# Side-chain changes in a minibinder against an actinomycete carrier domain

The site on this carrier domain-containing protein from Actinomycetes mixes nonpolar side chains with glutamates, small polar residues and exposed loop backbone. A binder must cover the nonpolar surface while compensating any polar groups it takes out of water. Every structure and binding outcome described here is computed, and none comes from experiment.

Target sequence: MSDRKTQADIEDDLRKVIAEIFPHQQVELTSATPLFNGGLSLNSTQMIELTLAFETFYDIELEPELLTTENFATLGSLSELLEELLDDEVSPV

Starting minibinder, 66 residues: MSEREDEEEEVERVLKRILERRNPRSLERIARRLERFAGIFGNDNGEPLLYIVRRIREEIRRRRAR

Computed backbone of the complex, before any changes:
């Protein structure tokens, strides 16, 4: 019924993005999977690669104030942030 | 050991990707975001990002001087 992406859709998108930029990682990617300090255990440079990749994927640019430990804690929290941002950006043309 | 050398390669690859096809306004926004990420990682883990920020701001100055 909806043209907008859900959090689950965004998690799937991010799995594709992660697989593309980190093709050898084998960590299971669930909503609870940490992005840093466990799980994927991305270092700061890899986190930026991920951010740039998904910003390009969605043609968006995150405001600096949104770059917080809470928003980037897990695949799920990042996807929830993106769901809110993309919901504002989605409009029929 | 070779951890520093691997990190230097990652830094230069990311820097190249950032500088490629972006105008100065976009570069300044990225620089601000990288400063925030450096704060998330703290201490030694964030220092490569701060180096990248300096490199980006130098490039912005070079482009605006033209």
């Amino acid at each position: 019924m909806s043209d907008r992406k859900t959090q689950a859709d965004i998690e799937d998108d991010l799995r594709k993005v992660i697989a593309e930029i980190f093709p050898h990682q084998q960590v299971e990617l669930t909503s609870a999977t940490p992005l840093f300090n466990g799980g994927l255990s991305l270092n700061s440079t890899q986190m930026i690669e991920l951010t740039l990749a998904f910003e390009t994927f969605y043609d968006i640019e995150l405001e600096p104030e949104l770059l917080t430990t809470e928003n980037f804690a897990t695949l799920g929290s990042l996807s929830e942030l993106l769901e809110e941002l993309l919901d504002d950006e989605v409009s029929p043309v | 050991m070779s951890e520093r050398e691997d990190e230097e390669e990652e830094v230069e690859r990311v820097l190249k990707r950032i500088l490629e096809r972006r105008n100065p306004r976009s570069l300044e926004r990225i620089a601000r975001r990288l400063e925030r990420f450096a704060g998330i990682f703290g201490n030694d883990n964030g220092e490569p990002l701060l180096y990248i920020v300096r490199r980006i701001r130098e490039e912005i100055r070079r482009r605006r001087a033209r």

Initially, binder helix 1 lies along target Thr45, Glu49 and Leu52. Helix 2 covers target Phe36, Met47, Ile48, Leu67 and Phe72 and reaches Glu55 and Glu61, while helix 3 meets target Ser44. Each candidate is made from the current lead, beginning with this design.

## 1. R33M

R33M scores above the starting design and becomes the current lead. Binder Arg33 forms salt bridges with target Glu55 and Glu61; methionine gives these up, keeps target Leu67 and adds Thr51. Binder Arg29 takes over the bridge to Glu55 and gains contacts with target Pro64 and the Leu62 backbone. The benefit may come from adding nonpolar packing while both glutamates stay paired.

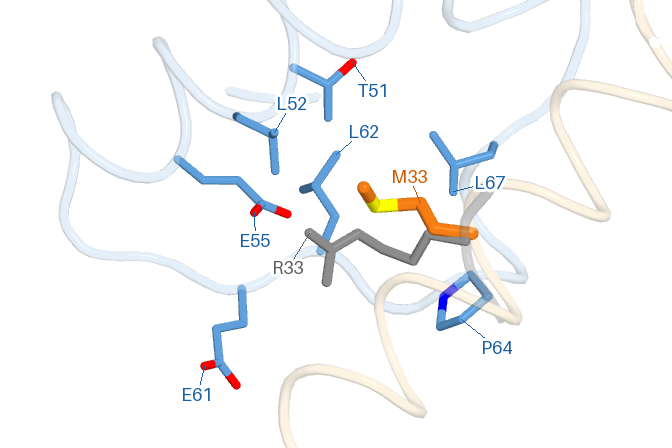
R33M, with the old side chain in gray, the new in orange, and target residues including Thr51, Glu55, Glu61 and Leu67 in blue. Each close-up shows one of several predicted models, with close polar atoms joined by dashes; the description keeps to bonds found in a majority of the models.

## 2. E10K/R29A

E10K/R29A is a predicted loss and is dropped. Binder Lys10 removes an acid near target Glu49 but loses contact with Thr45. Binder Ala29 forfeits the bridges to target Glu55 and Glu61 and the hydrogen bond to Leu62. That lost network plausibly outweighs a new hydrogen bond from binder Ser26 to Glu61, although the changes are not separated.

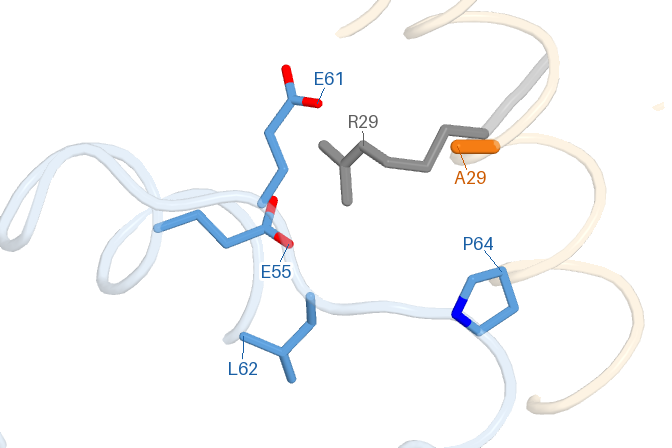
R29A beside target Glu55, Glu61, Leu62 and Pro64.

## 3. R17Q/F37I

Computed binding goes up with R17Q/F37I, and both changes are kept. Binder Gln17 loses a marginal contact with target Glu49. Binder Ile37 retains target Met47, Ile48 and Leu67 but no longer reaches Thr51 or Phe72. A smaller aliphatic group may fit more comfortably, but the contacts alone do not explain the gain.

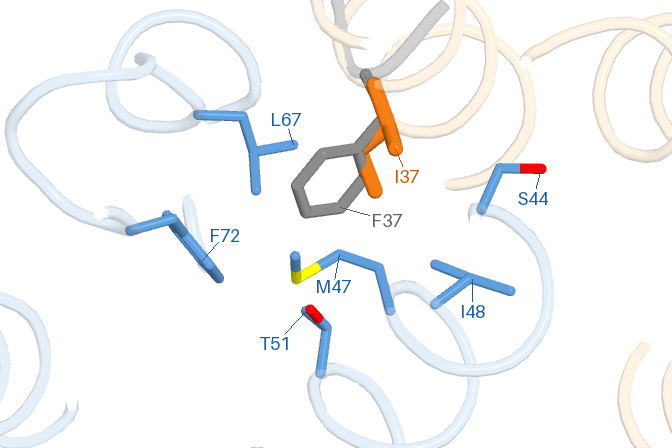
F37I among target Met47, Ile48, Thr51, Leu67 and Phe72.

## 4. I40M/D44K

I40M/D44K is predicted to bind better and is carried forward. Binder Ile40 touches target Phe36 and Thr68, whereas Met40 lies against Leu67, Thr68, Thr69 and Phe72; binder Arg36 meanwhile leaves Leu67. Binder position 44 has no stable contact in either form. Methionine's reach is a likely contributor, though lysine could also help by complementing the target's negative charge.

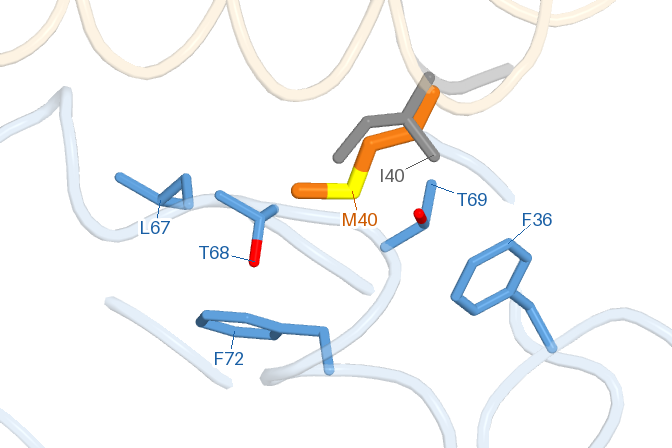
I40M with target Phe36, Leu67, Thr68, Thr69 and Phe72.

## 5. E10Y/I56L

E10Y/I56L scores below the current lead and is set aside. Binder Tyr10 keeps target Thr45 and replaces a like-charge approach to Glu49 with packing and a hydrogen bond, while binder Leu49 gains target Ile48. These contacts do not account for a loss. Binder position 56 stays off the interface, so any cost there would be indirect.

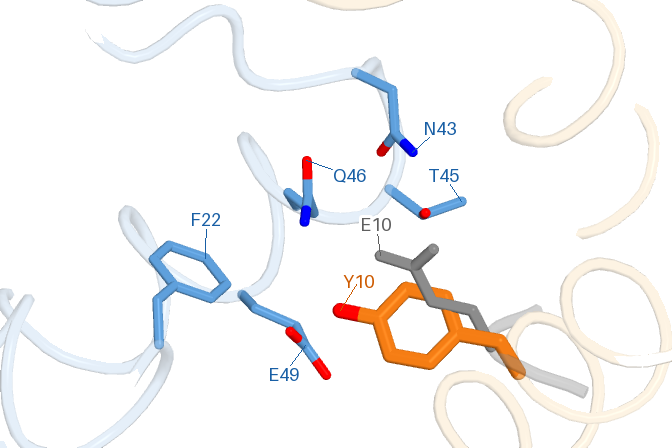
E10Y near target Asn43, Thr45, Gln46 and Glu49.

## 6. D6R/R36N

D6R/R36N is computed to be favorable and becomes the current lead. Binder Arg36 rests against target Pro64 and Glu65, whereas the shorter Asn36 hydrogen-bonds to the Pro64 backbone. Neither residue at binder position 6 holds a contact. The new bond or longer-range electrostatics could be responsible.

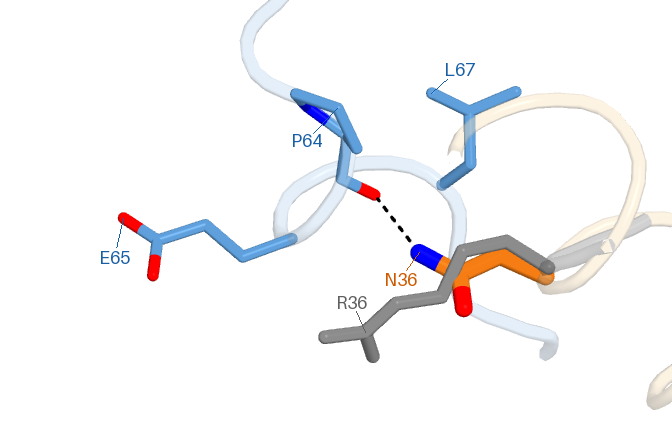
R36N beside target Pro64, Glu65 and Leu67.

## 7. E10Y/F41Y

E10Y/F41Y brings a large predicted loss and is discarded. Binder Tyr10 again bonds to target Glu49, which binder Val14 stops touching. Binder Tyr41 keeps phenylalanine's contacts with target Phe36, Leu42, Asn43, Ser44 and Met47 and adds hydrogen bonds to the Leu42 and Asn43 backbone. Such bonds need not repay the cost of desolvating a hydroxyl, but neither change is isolated.

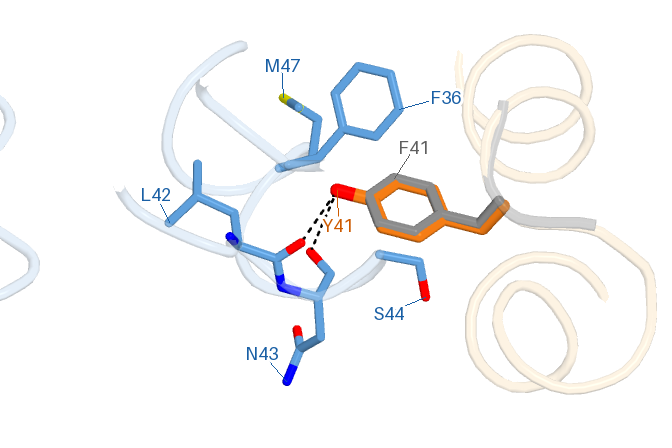
F41Y with target Phe36, Leu42, Asn43, Ser44 and Met47.

## 8. V11A/F41Y

V11A/F41Y scores far below the current lead, which stands. Binder position 11 only grazes target Thr45 before and after, and binder Tyr41 repeats its hydrogen bonds. The loss comes despite a new salt bridge from binder Arg32 to target Glu65. Suspicion falls on F41Y, shared with the previous candidate, at least in these combinations.

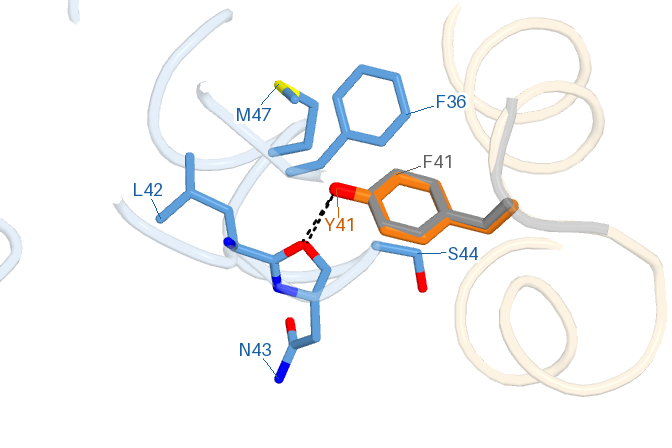
F41Y beside target Leu42, Asn43 and Ser44, with Phe36 and Met47.

## 9. E10Y/L34A

E10Y/L34A is a predicted gain, and both changes are retained. Replacing the acid near target Glu49, binder Tyr10 bonds to that residue and lies against Thr45 and Gln46. Binder Ala34 largely withdraws from target Ile48, while binder Met33 gains Ile48 and Glu55, and binder Val11 meets Thr45. Because E10Y also appears in losing pairs, its value seems to depend on context; the smaller Ala34 may let the helices settle differently.

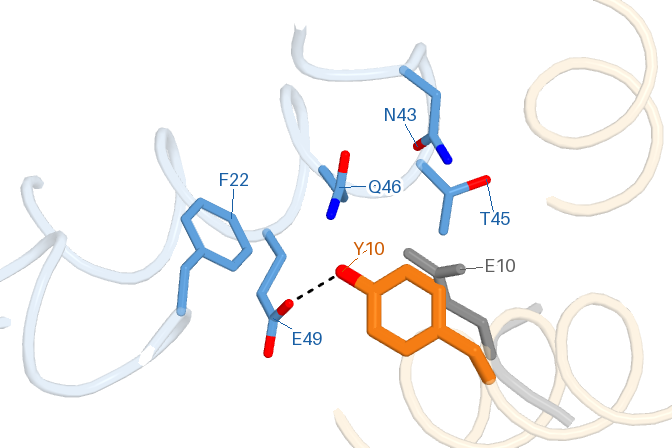
E10Y with target Phe22, Thr45, Gln46 and Glu49.

## 10. R63Q

With R63Q, computed binding goes up, giving a new current lead. Neither arginine nor glutamine at this position in binder helix 3 engages the target, so the contacts offer no explanation.

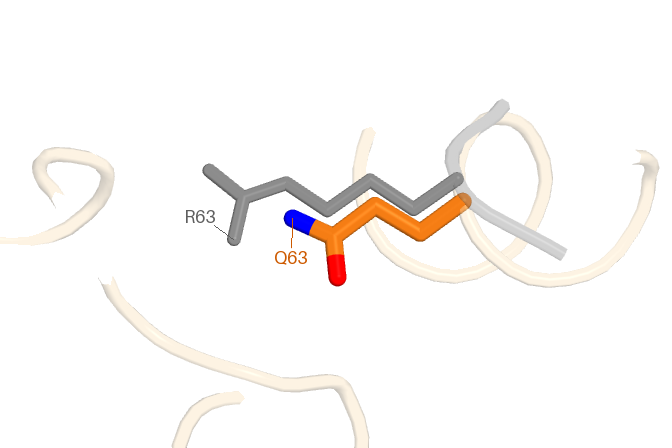
R63Q, with no target residue near enough to draw.

## 11. Q17N/M33D

Q17N/M33D is predicted to bind worse and is not kept. Binder Asn17 loses only a glancing contact with target Glu49. Binder Met33 spans target Ile48, Thr51, Glu55, Pro64 and Leu67, whereas Asp33 packs only against Leu67 and brings negative charge near Glu55. Repulsion and lost packing are the probable costs.

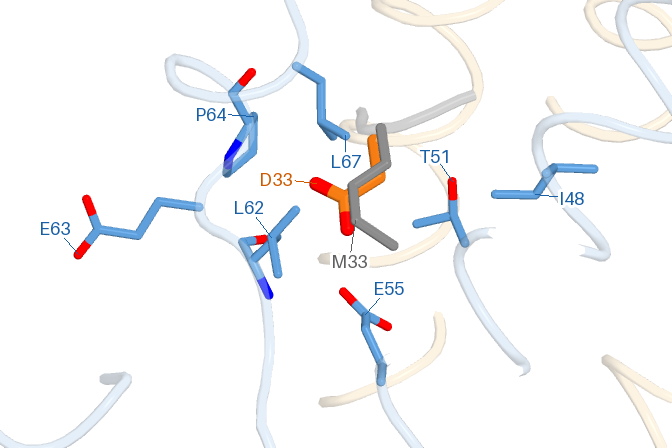
M33D among target Ile48, Thr51, Glu55, Pro64 and Leu67.

## 12. R29M

R29M is computed to be unfavorable, so arginine stays. Binder Met29 still touches target Pro64 but cannot form the bridges to Glu55 and Glu61 or the hydrogen bond to Leu62. Binder Met33 also loses target Ile48 and Thr51. This single change suggests that the position needs arginine's charged, hydrogen-bonding tip as well as its length.

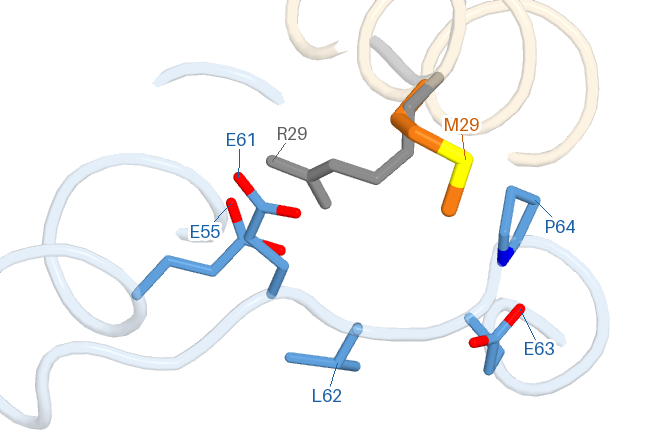
R29M beside target Glu55, Glu61, Leu62 and Pro64.

## 13. N45A/L49M

N45A/L49M scores level with the current lead and is not adopted. Binder Ala45 preserves the hydrogen bond to target Ser44, which uses the binder's backbone. Binder Met49 adds target Thr45 to Ser44 and Ile48, but binder Met33 and Met40 lose target Ile48 and Leu67, respectively. These shifts may cancel.

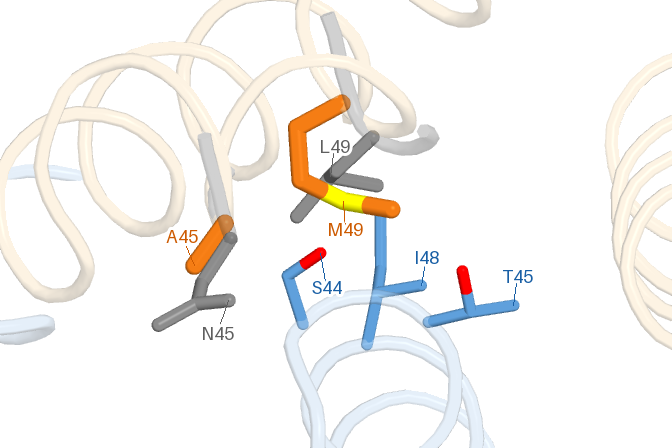
L49M and N45A with target Ser44, Thr45 and Ile48.

## 14. Y10I/M33I

Computed binding goes down sharply with Y10I/M33I, and the candidate is dropped. Binder Ile10 loses tyrosine's packing and hydrogen bond with target Glu49, which pairs with binder Arg13 instead. Binder Ile33 misses target Thr51 and Glu55, and binder Arg32 loses its bridge to target Glu65. Short, branched side chains may lack the necessary reach, though the cost cannot be divided between them.

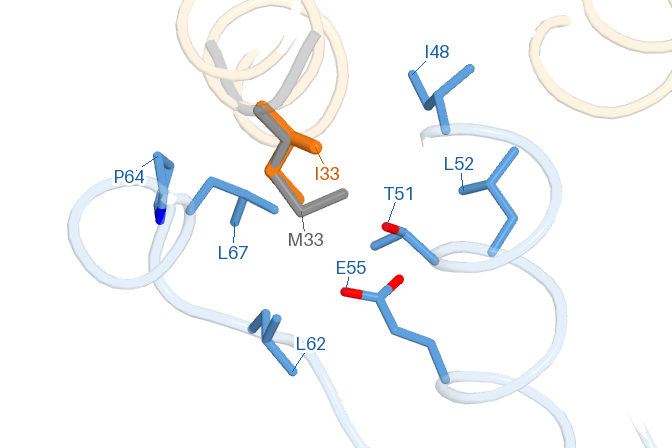
M33I among target Ile48, Thr51, Glu55, Pro64 and Leu67.

## 15. N45E

N45E leaves predicted binding essentially unchanged and is not carried forward. Like asparagine and alanine, binder Glu45 bonds to target Ser44 through its backbone, suggesting that the side chain matters little.

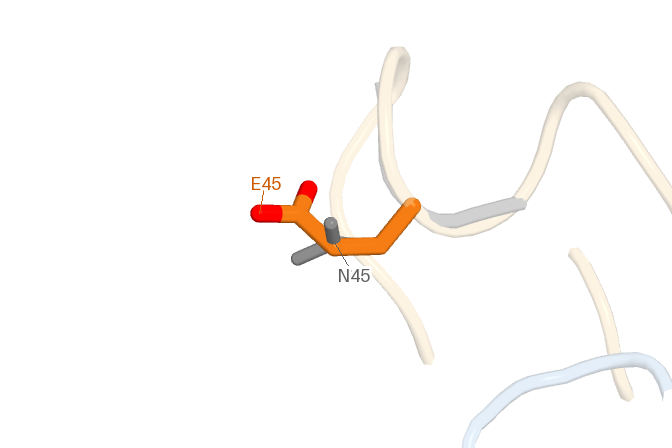
N45E, shown without target residues.

## 16. Y10L/F41Y

Y10L/F41Y scores about the same as the current lead, which remains in place. Binder Leu10 keeps only target Thr45, and binder Arg13 bridges to target Glu49. Binder Tyr41 again adds bonds to the target Leu42 and Asn43 backbone. The same Tyr41 contacts thus accompany both large losses and a neutral result, so any penalty appears to be conditional or open to compensation.

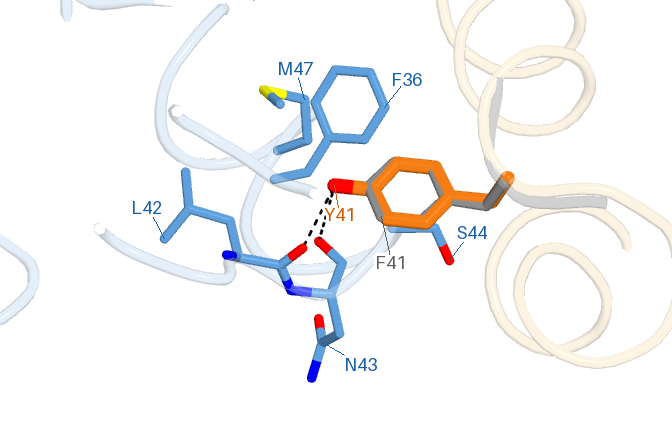
F41Y among target Phe36, Leu42, Asn43, Ser44 and Met47.

## 17. N36H

N36H is computed to be neutral, and asparagine is retained. Binder His36 exchanges the hydrogen bond to the target Pro64 backbone for packing against that residue, apparently an even trade.

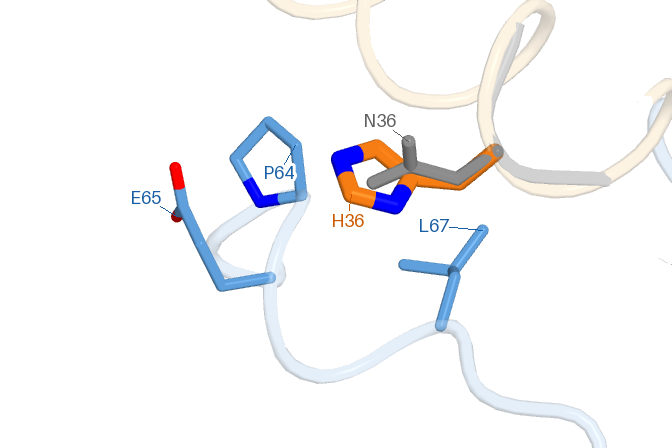
N36H near target Pro64, Glu65 and Leu67.

## The final design and what the target favors

Candidate 10 is the best overall and scores far above the start. It carries D6R/E10Y/R17Q/R33M/L34A/R36N/F37I/I40M/D44K/R63Q.

Final sequence: MSEREREEEYVERVLKQILERRNPRSLERIARMAENIAGMFGNKNGEPLLYIVRRIREEIRRQRAR

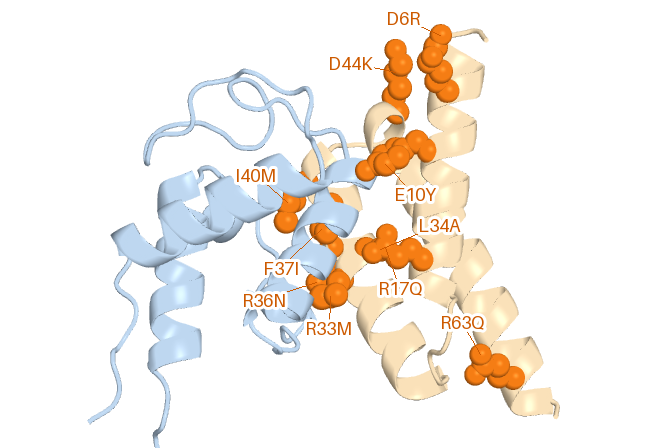
The final complex, with the target in pale blue, the binder in pale orange and side chains that differ from the start as orange spheres.

The predictions favor a nonpolar face on binder helix 2, with flexible methionines at 33 and 40, isoleucine at 37 and phenylalanine at 41, together covering target Phe36, Met47, Ile48, Thr51, Leu67 and Phe72. At its edge they favor binder Arg29, paired with target Glu55 and Glu61. Among these binder residues, only Met33 and Arg29 have support from single changes.

On helix 1, binder Tyr10 against target Thr45, Gln46 and Glu49 is favored in combination with binder Ala34. Binder position 36 accepts asparagine or histidine, and position 45 tolerates varied side chains, probably because its backbone makes the contact.

The predictions argue against removing the charge at binder position 29 and, from paired changes, against aspartate or isoleucine at 33. Tyrosine at binder position 41 is a risk: despite its extra hydrogen bonds, no candidate carrying it is predicted to bind better.